A glycine lies in the face of a helix on the target, a DUF1572 domain-containing protein from Deinococcus. Flanked by histidines, a tyrosine and a glutamine, it marks the site addressed by a 63-residue minibinder. All structures and binding outcomes described here come from computation, not measurement.

Target sequence: MRSVKALGDGALAQLRETEIGTALSAEGNSAGVVVQHLAGNMRSRWGGLSHGYTAAEGETGTRNRDAEFEPRLANLSEVLAEWEAGWAVFFSALDHLTPADLTRPLTIRSEVHTVLEAIQRQVAHYSGHVYQLIFLVKTLRGAEWQTLSIARGESAAFNAQMQERQTPERQTQERNG

Starting binder: MKVKDMTLEEKAEMFWEFINRDDTAEILFDFFEENGLFDKVAEDDGKGFTLDDFLEYLKRRDQ

Co-folded model of the target and the binder:
């Protein structure tokens, strides 16, 4: 998972201060919202496990998921701080969990899961959002995009995946705000 | 051995070894591309990513 974060780090390093609130469509998420959502999920899902497995909970109390999509990060410094804080919680949980913990119960929104199922779902979820973040920032940079390295300069397959997505025409649509 | 015949403990060990690899991002993104999962896993809280399908992919990749 550290390699997934490292790709997101590389994408955020190419994000400009004026672009933290920019989305590619009316239905799309800005980089600021993606980071806010990821960090909110990581704290809510993994905060109770950041010091090892206890008897209880990956997600305790009421989570306000809708608030995670309300833009509240004011500048790039806040976006980067939120990014690091979220991943730190997730990695602390992974670092303190053991293979034996993976088959133990975990409650998410009043449903019983295993720790394994919870990790598997969020590994996919976080990686999907990191992919969206990369695609967003790459689109905003255009010709200035610096190719991210996955495995010591082996990014050809990754770049092909990014290029296979439709690249419609409306790249110049101006955004108000 | 087919993944469907593995115990939960065996699946957990295989998955835990995976998330500690240096190439986790490449493997996940290749899997998402093969299965058309990129948008679904982001928008649907990781739903559409099944452990058994992913572990079968890992076995095929490591052959």

The binder's first helix meets a hydrophobic patch around target Leu102 and Leu116, while its second and third helices and the following loop cover the target helix bearing that glycine, Gly128. Each step makes substitutions in the template, the best binder so far.

## Step 1: positions 25 and 28

With A25L and L28V, predicted affinity decreases. Binder Ala25 hydrogen-bonds through its backbone to target Ser3; leucine loses that bond and reaches toward target Leu7 and Ser127. Binder residue 28 trades target Val123 for Ser127. The redistributed bulk may seat helix 2 less well.

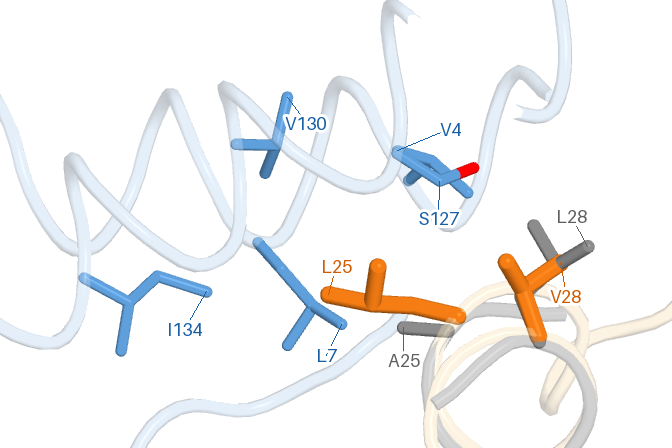
A25L and L28V near target Val4, Leu7 and Ser127, with old side chains gray, new ones orange and target residues blue. In every panel, a dashed line is a polar contact in that particular model; the discussion ignores those that don't recur across predictions.

## Step 2: positions 41 and 42

The V41E, A42Y variant scores below the template. Binder Val41 rests on target Ala124, and Ala42 lies against target Gly128, with backbone hydrogen bonds to His125 and His129. Glutamate keeps no steady contact and tyrosine only grazes the surface, suggesting that helix 3 loses its close fit.

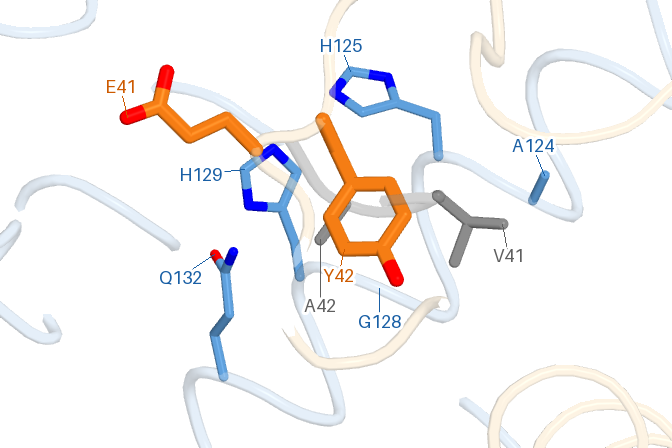
V41E and A42Y near target Ala124, His125, Gly128 and His129.

## Step 3: positions 19, 41 and 42

Together, I19L, V41I and A42D are predicted to diminish binding. Binder residue 19 loses its backbone bond to target Met1. Isoleucine takes over alanine's place on target Gly128, while aspartate bonds to target Arg65 instead, implying a shifted helix 3.

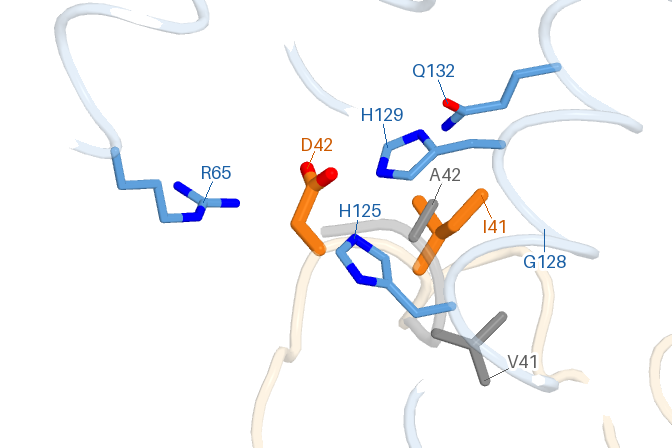
V41I and A42D near target Arg65, Gly128 and His129.

## Step 4: positions 29, 38 and 42

Combining F29H, F38M and A42L is inferior by the score. Binder Phe29 spans target Leu7, Ser127, Tyr131 and Phe158; the more polar histidine retains only Phe158. Methionine preserves the binder's Phe38 contact with target Tyr131, but leucine forfeits Ala42's hydrogen bonds.

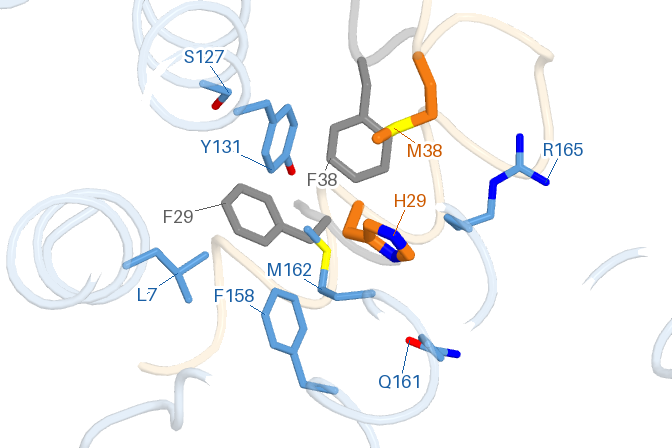
F29H and F38M near target Leu7, Tyr131 and Phe158.

## Step 5: positions 29, 38 and 49

Predicted affinity decreases sharply with F29L, F38M and F49R. The leucine and methionine each pack only on target Tyr131. Binder Phe49 covers target Gln120 and Ala124, whereas arginine merely brushes Gln120. Losing two broad aromatic contacts is a plausible cause.

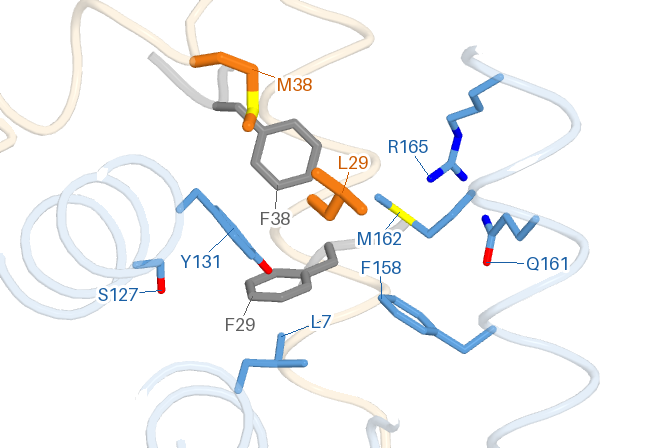
F29L and F38M near target Leu7, Ser127 and Tyr131.

## Step 6: positions 25, 42 and 51

A25K, A42P and L51K score far below the template. The complex cannot be modelled reliably, so the new contacts are unknown. Lysines replace nonpolar binder residues that meet target Val4 and Leu116, and proline could distort helix 3 beside target Gly128.

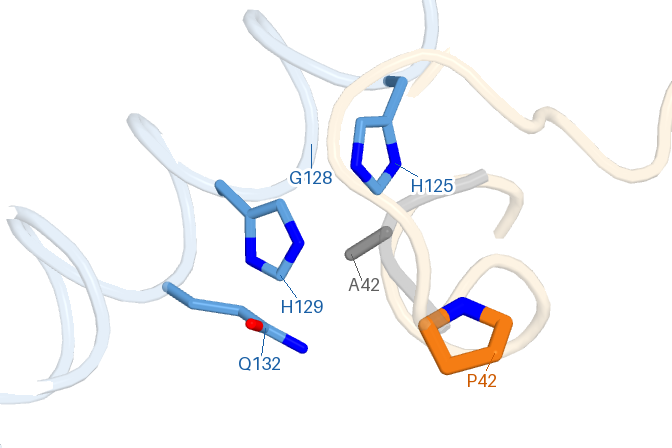
A42P overlaid on the template's pose near target His125, Gly128 and His129.

## Step 7: positions 41 and 43

V41P with E43Q is predicted to diminish binding. Binder position 43 is peripheral before and after. Proline gives up valine's packing on target Ala124 and its backbone bond to His125, perhaps because a residue without an amide hydrogen disturbs the helix.

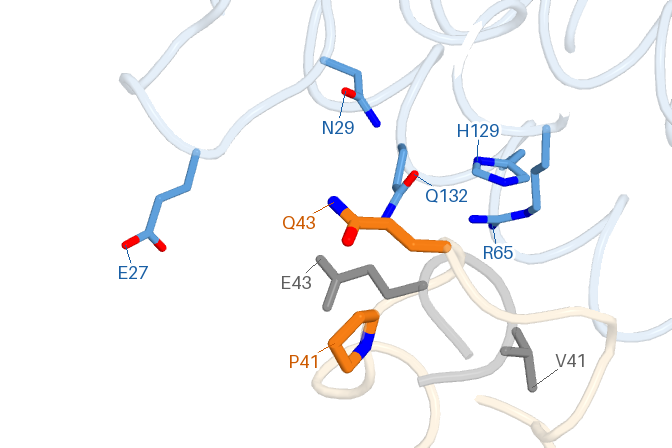
V41P and E43Q near target Arg65, His129 and Gln132.

## Step 8: positions 24, 25 and 42

The combination T24R, A25T and A42M is greatly inferior by the score, and its placement on the target is uncertain. Binder Thr24 makes little contact, but both alanines sit close against the target, at Ser3 and Gly128, where larger side chains may not fit.

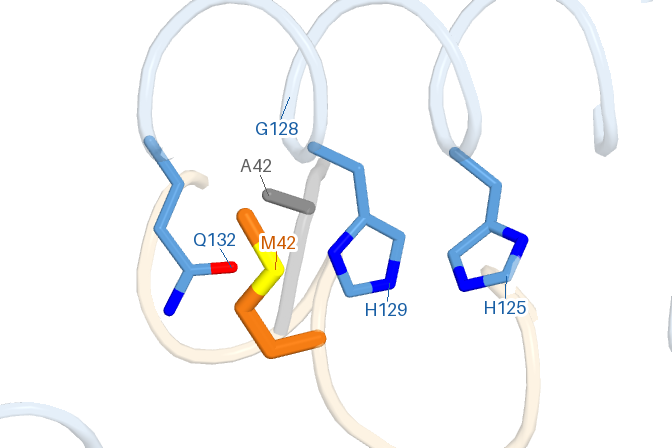
A42M near target His125, Gly128, His129 and Gln132.

## Step 9: positions 39 and 51

D39E and L51Q leave predicted affinity essentially unchanged and are not retained. Binder residue 39 loses only a glancing contact with target Gln132. Glutamine packs on target Leu116 and Gln120 as leucine does, so position 51 appears to tolerate a neutral polar side chain of similar size.

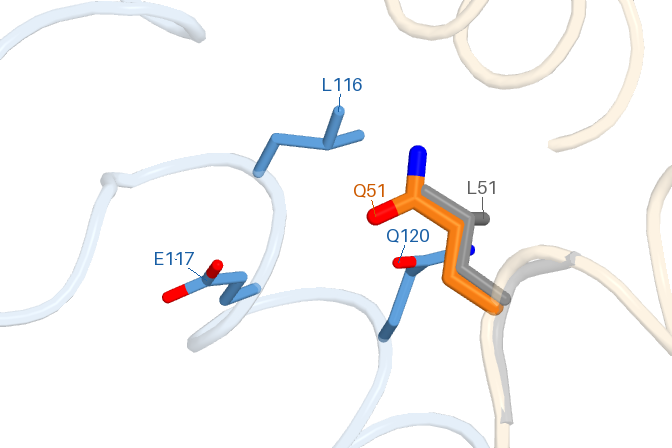
L51Q near target Leu116, Glu117 and Gln120.

## Step 10: positions 38 and 39

With F38P and D39I, the design scores far below the template. No dependable binding arrangement emerges. Proline removes the binder ring that meets target Tyr131 and may destabilize helix 3, while isoleucine puts a hydrophobic group near polar target Gln132.

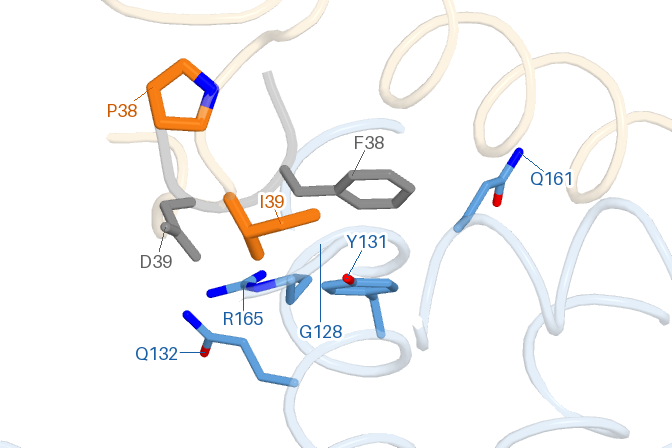
F38P and D39I overlaid on the template's pose near target Tyr131 and Gln132.

## Step 11: positions 41 and 45

Predicted affinity decreases with V41L and D45E. Leucine keeps valine's contact with target Ala124 but not its backbone bond. Binder Asp45 forms salt bridges with target Arg45 and Arg121, whereas the longer glutamate pairs with Arg65. Reach may matter here as well as charge.

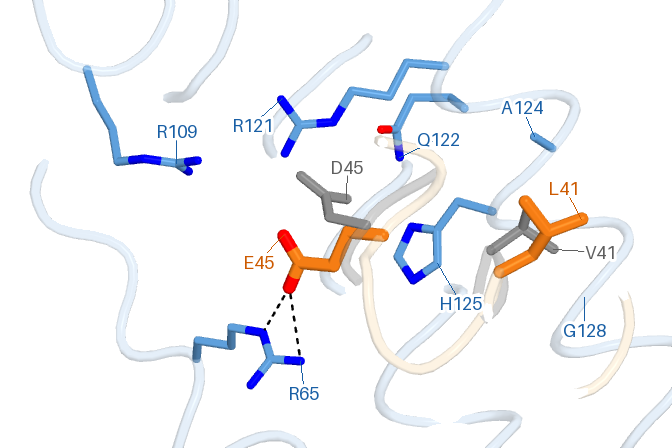
V41L and D45E near target Arg65, Arg121 and Ala124.

## Step 12: positions 26, 28 and 51

E26D, L28Q and L51A are predicted to diminish binding substantially. Binder residue 26 leaves target Ile150, glutamine only skims target Val123 where Leu28 packs, and alanine no longer reaches target Leu116. The shared loss of nonpolar contact probably contributes.

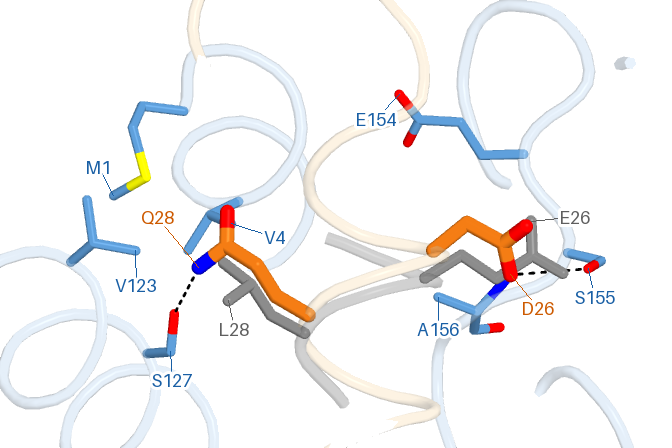
E26D and L28Q near target Val123, Ser127 and Glu154.

## Step 13: positions 20 and 24

N20K and T24A score above the template and are carried forward. Binder position 20 has no steady contact in either form, and position 24 still only grazes target Met1 and Ser3. These contacts do not explain the gain, although both new residues generally favor helices more than the old ones.

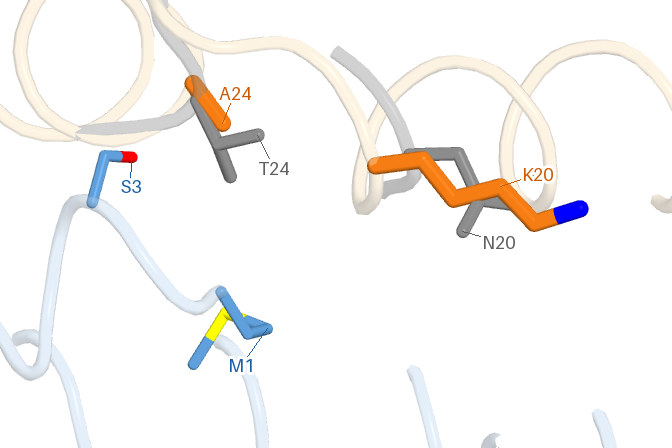
N20K and T24A with target Met1 and Ser3.

## Step 14: positions 46 and 49

Against the new template, G46M with F49S is far inferior by the score. Methionine packs on target Ala124, which glycine only approaches, but serine abandons Phe49's contacts with target Gln120 and Ala124. Losing the ring, or the glycine's flexibility, may unseat the binder's loop.

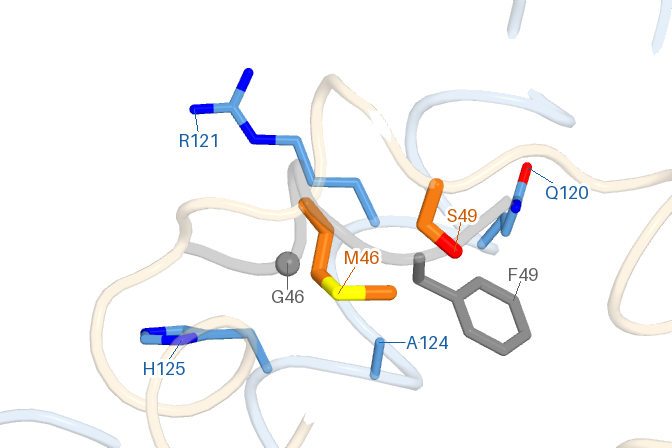
G46M and F49S near target Gln120, Arg121 and Ala124.

## Step 15: positions 12, 32 and 42

A12K, F32L and A42F produce a large decrease in predicted affinity. Lysine keeps alanine's contacts with target Leu102 and Leu116 but brings a charge to that hydrophobic patch, and binder Trp16 loses target Leu94 and Leu97. Binder residue 32 leaves target Ala124, while the new Phe42 moves off target Gly128 toward Phe69.

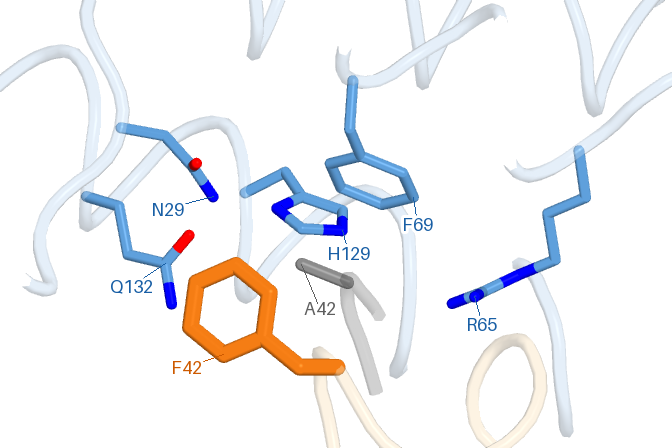
A42F near target Arg65, Phe69, His129 and Gln132.

## Step 16: positions 32, 42 and 45

The variant carrying F32L, A42E and D45E scores below the template. Binder residue 32 again loses target Ala124, and residue 42 loses target Gly128 and both histidine bonds. At binder position 45, salt bridges to target Arg45 and Arg121 give way to one with Arg65, while that with Arg109 persists. Helix 3 and the loop seem to fit less closely.

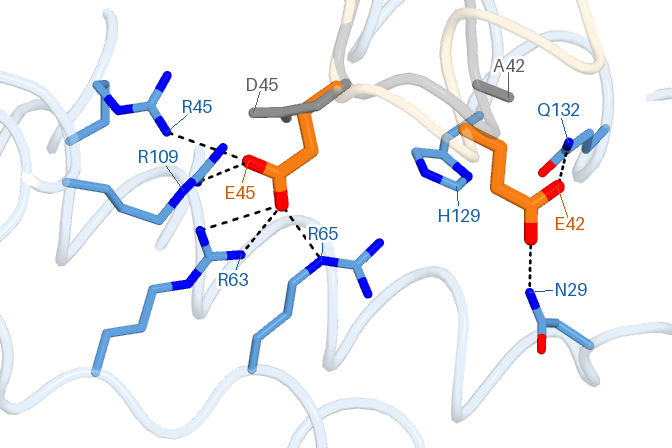
A42E and D45E near target Arg45, Arg65, Arg109 and His129.

## Step 17: positions 20, 38 and 47

K20Q, F38H and K47R are predicted to boost binding and are retained. Binder position 20 remains free of steady contact. Histidine keeps a ring against target Tyr131, which now also hydrogen-bonds to binder Glu33. Binder Lys47 lies near the like charges of target Arg109 and Arg121, whereas arginine stays largely clear, possibly easing repulsion. The individual contributions cannot be separated.

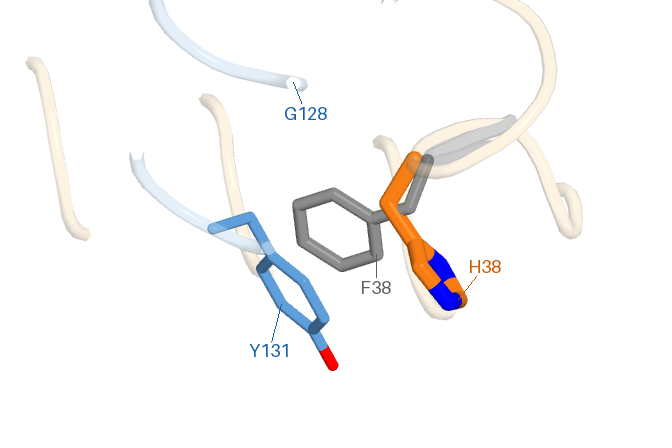
F38H near target Gly128 and Tyr131.

## The resulting design

The best design carries N20Q, T24A, F38H and K47R. It scores far above the starting binder, and its interface is modelled with confidence.

Final binder: MKVKDMTLEEKAEMFWEFIQRDDAAEILFDFFEENGLHDKVAEDDGRGFTLDDFLEYLKRRDQ

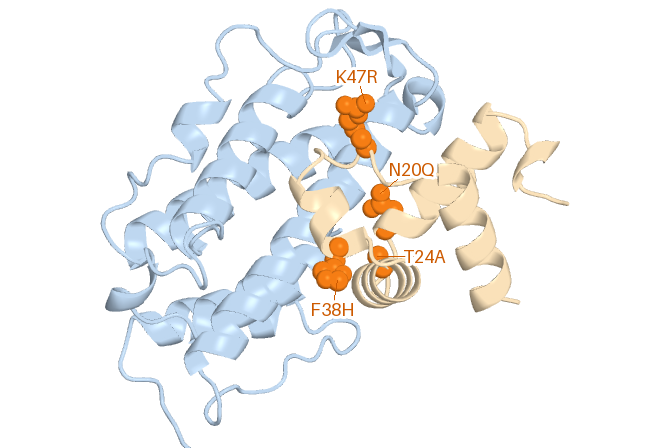
The whole final complex, with the target pale blue, the binder pale orange and side chains that differ from the start as orange spheres.

## What the target wants

Because substitutions come in groups, preferences at single positions are inferences. The predictions favor small residues where the binder lies closest: Ala42 against target Gly128, Ala25 against Ser3 and Val4, and, on thinner evidence, Ala12 against Leu102 and Leu116.

Around these, they favor broad nonpolar contact. Binder Phe15 and Trp16, never varied, cover the target's hydrophobic patch. Binder Leu28 meets target Val123, Phe29 spans target Leu7 and Tyr131, and binder Phe32, Val41 and Phe49 converge on target Ala124. Binder position 45 suits aspartate, a short acid that pairs with target Arg45 and Arg121.

Histidine serves at binder position 38, and position 51 appears to accept leucine or glutamine. The gains come with substitutions at the margins that leave the central contacts in place. The predictions argue against enlarging the three alanines, placing proline in helix 3, or replacing the phenylalanines at binder positions 29, 32 and 49 with smaller or polar residues.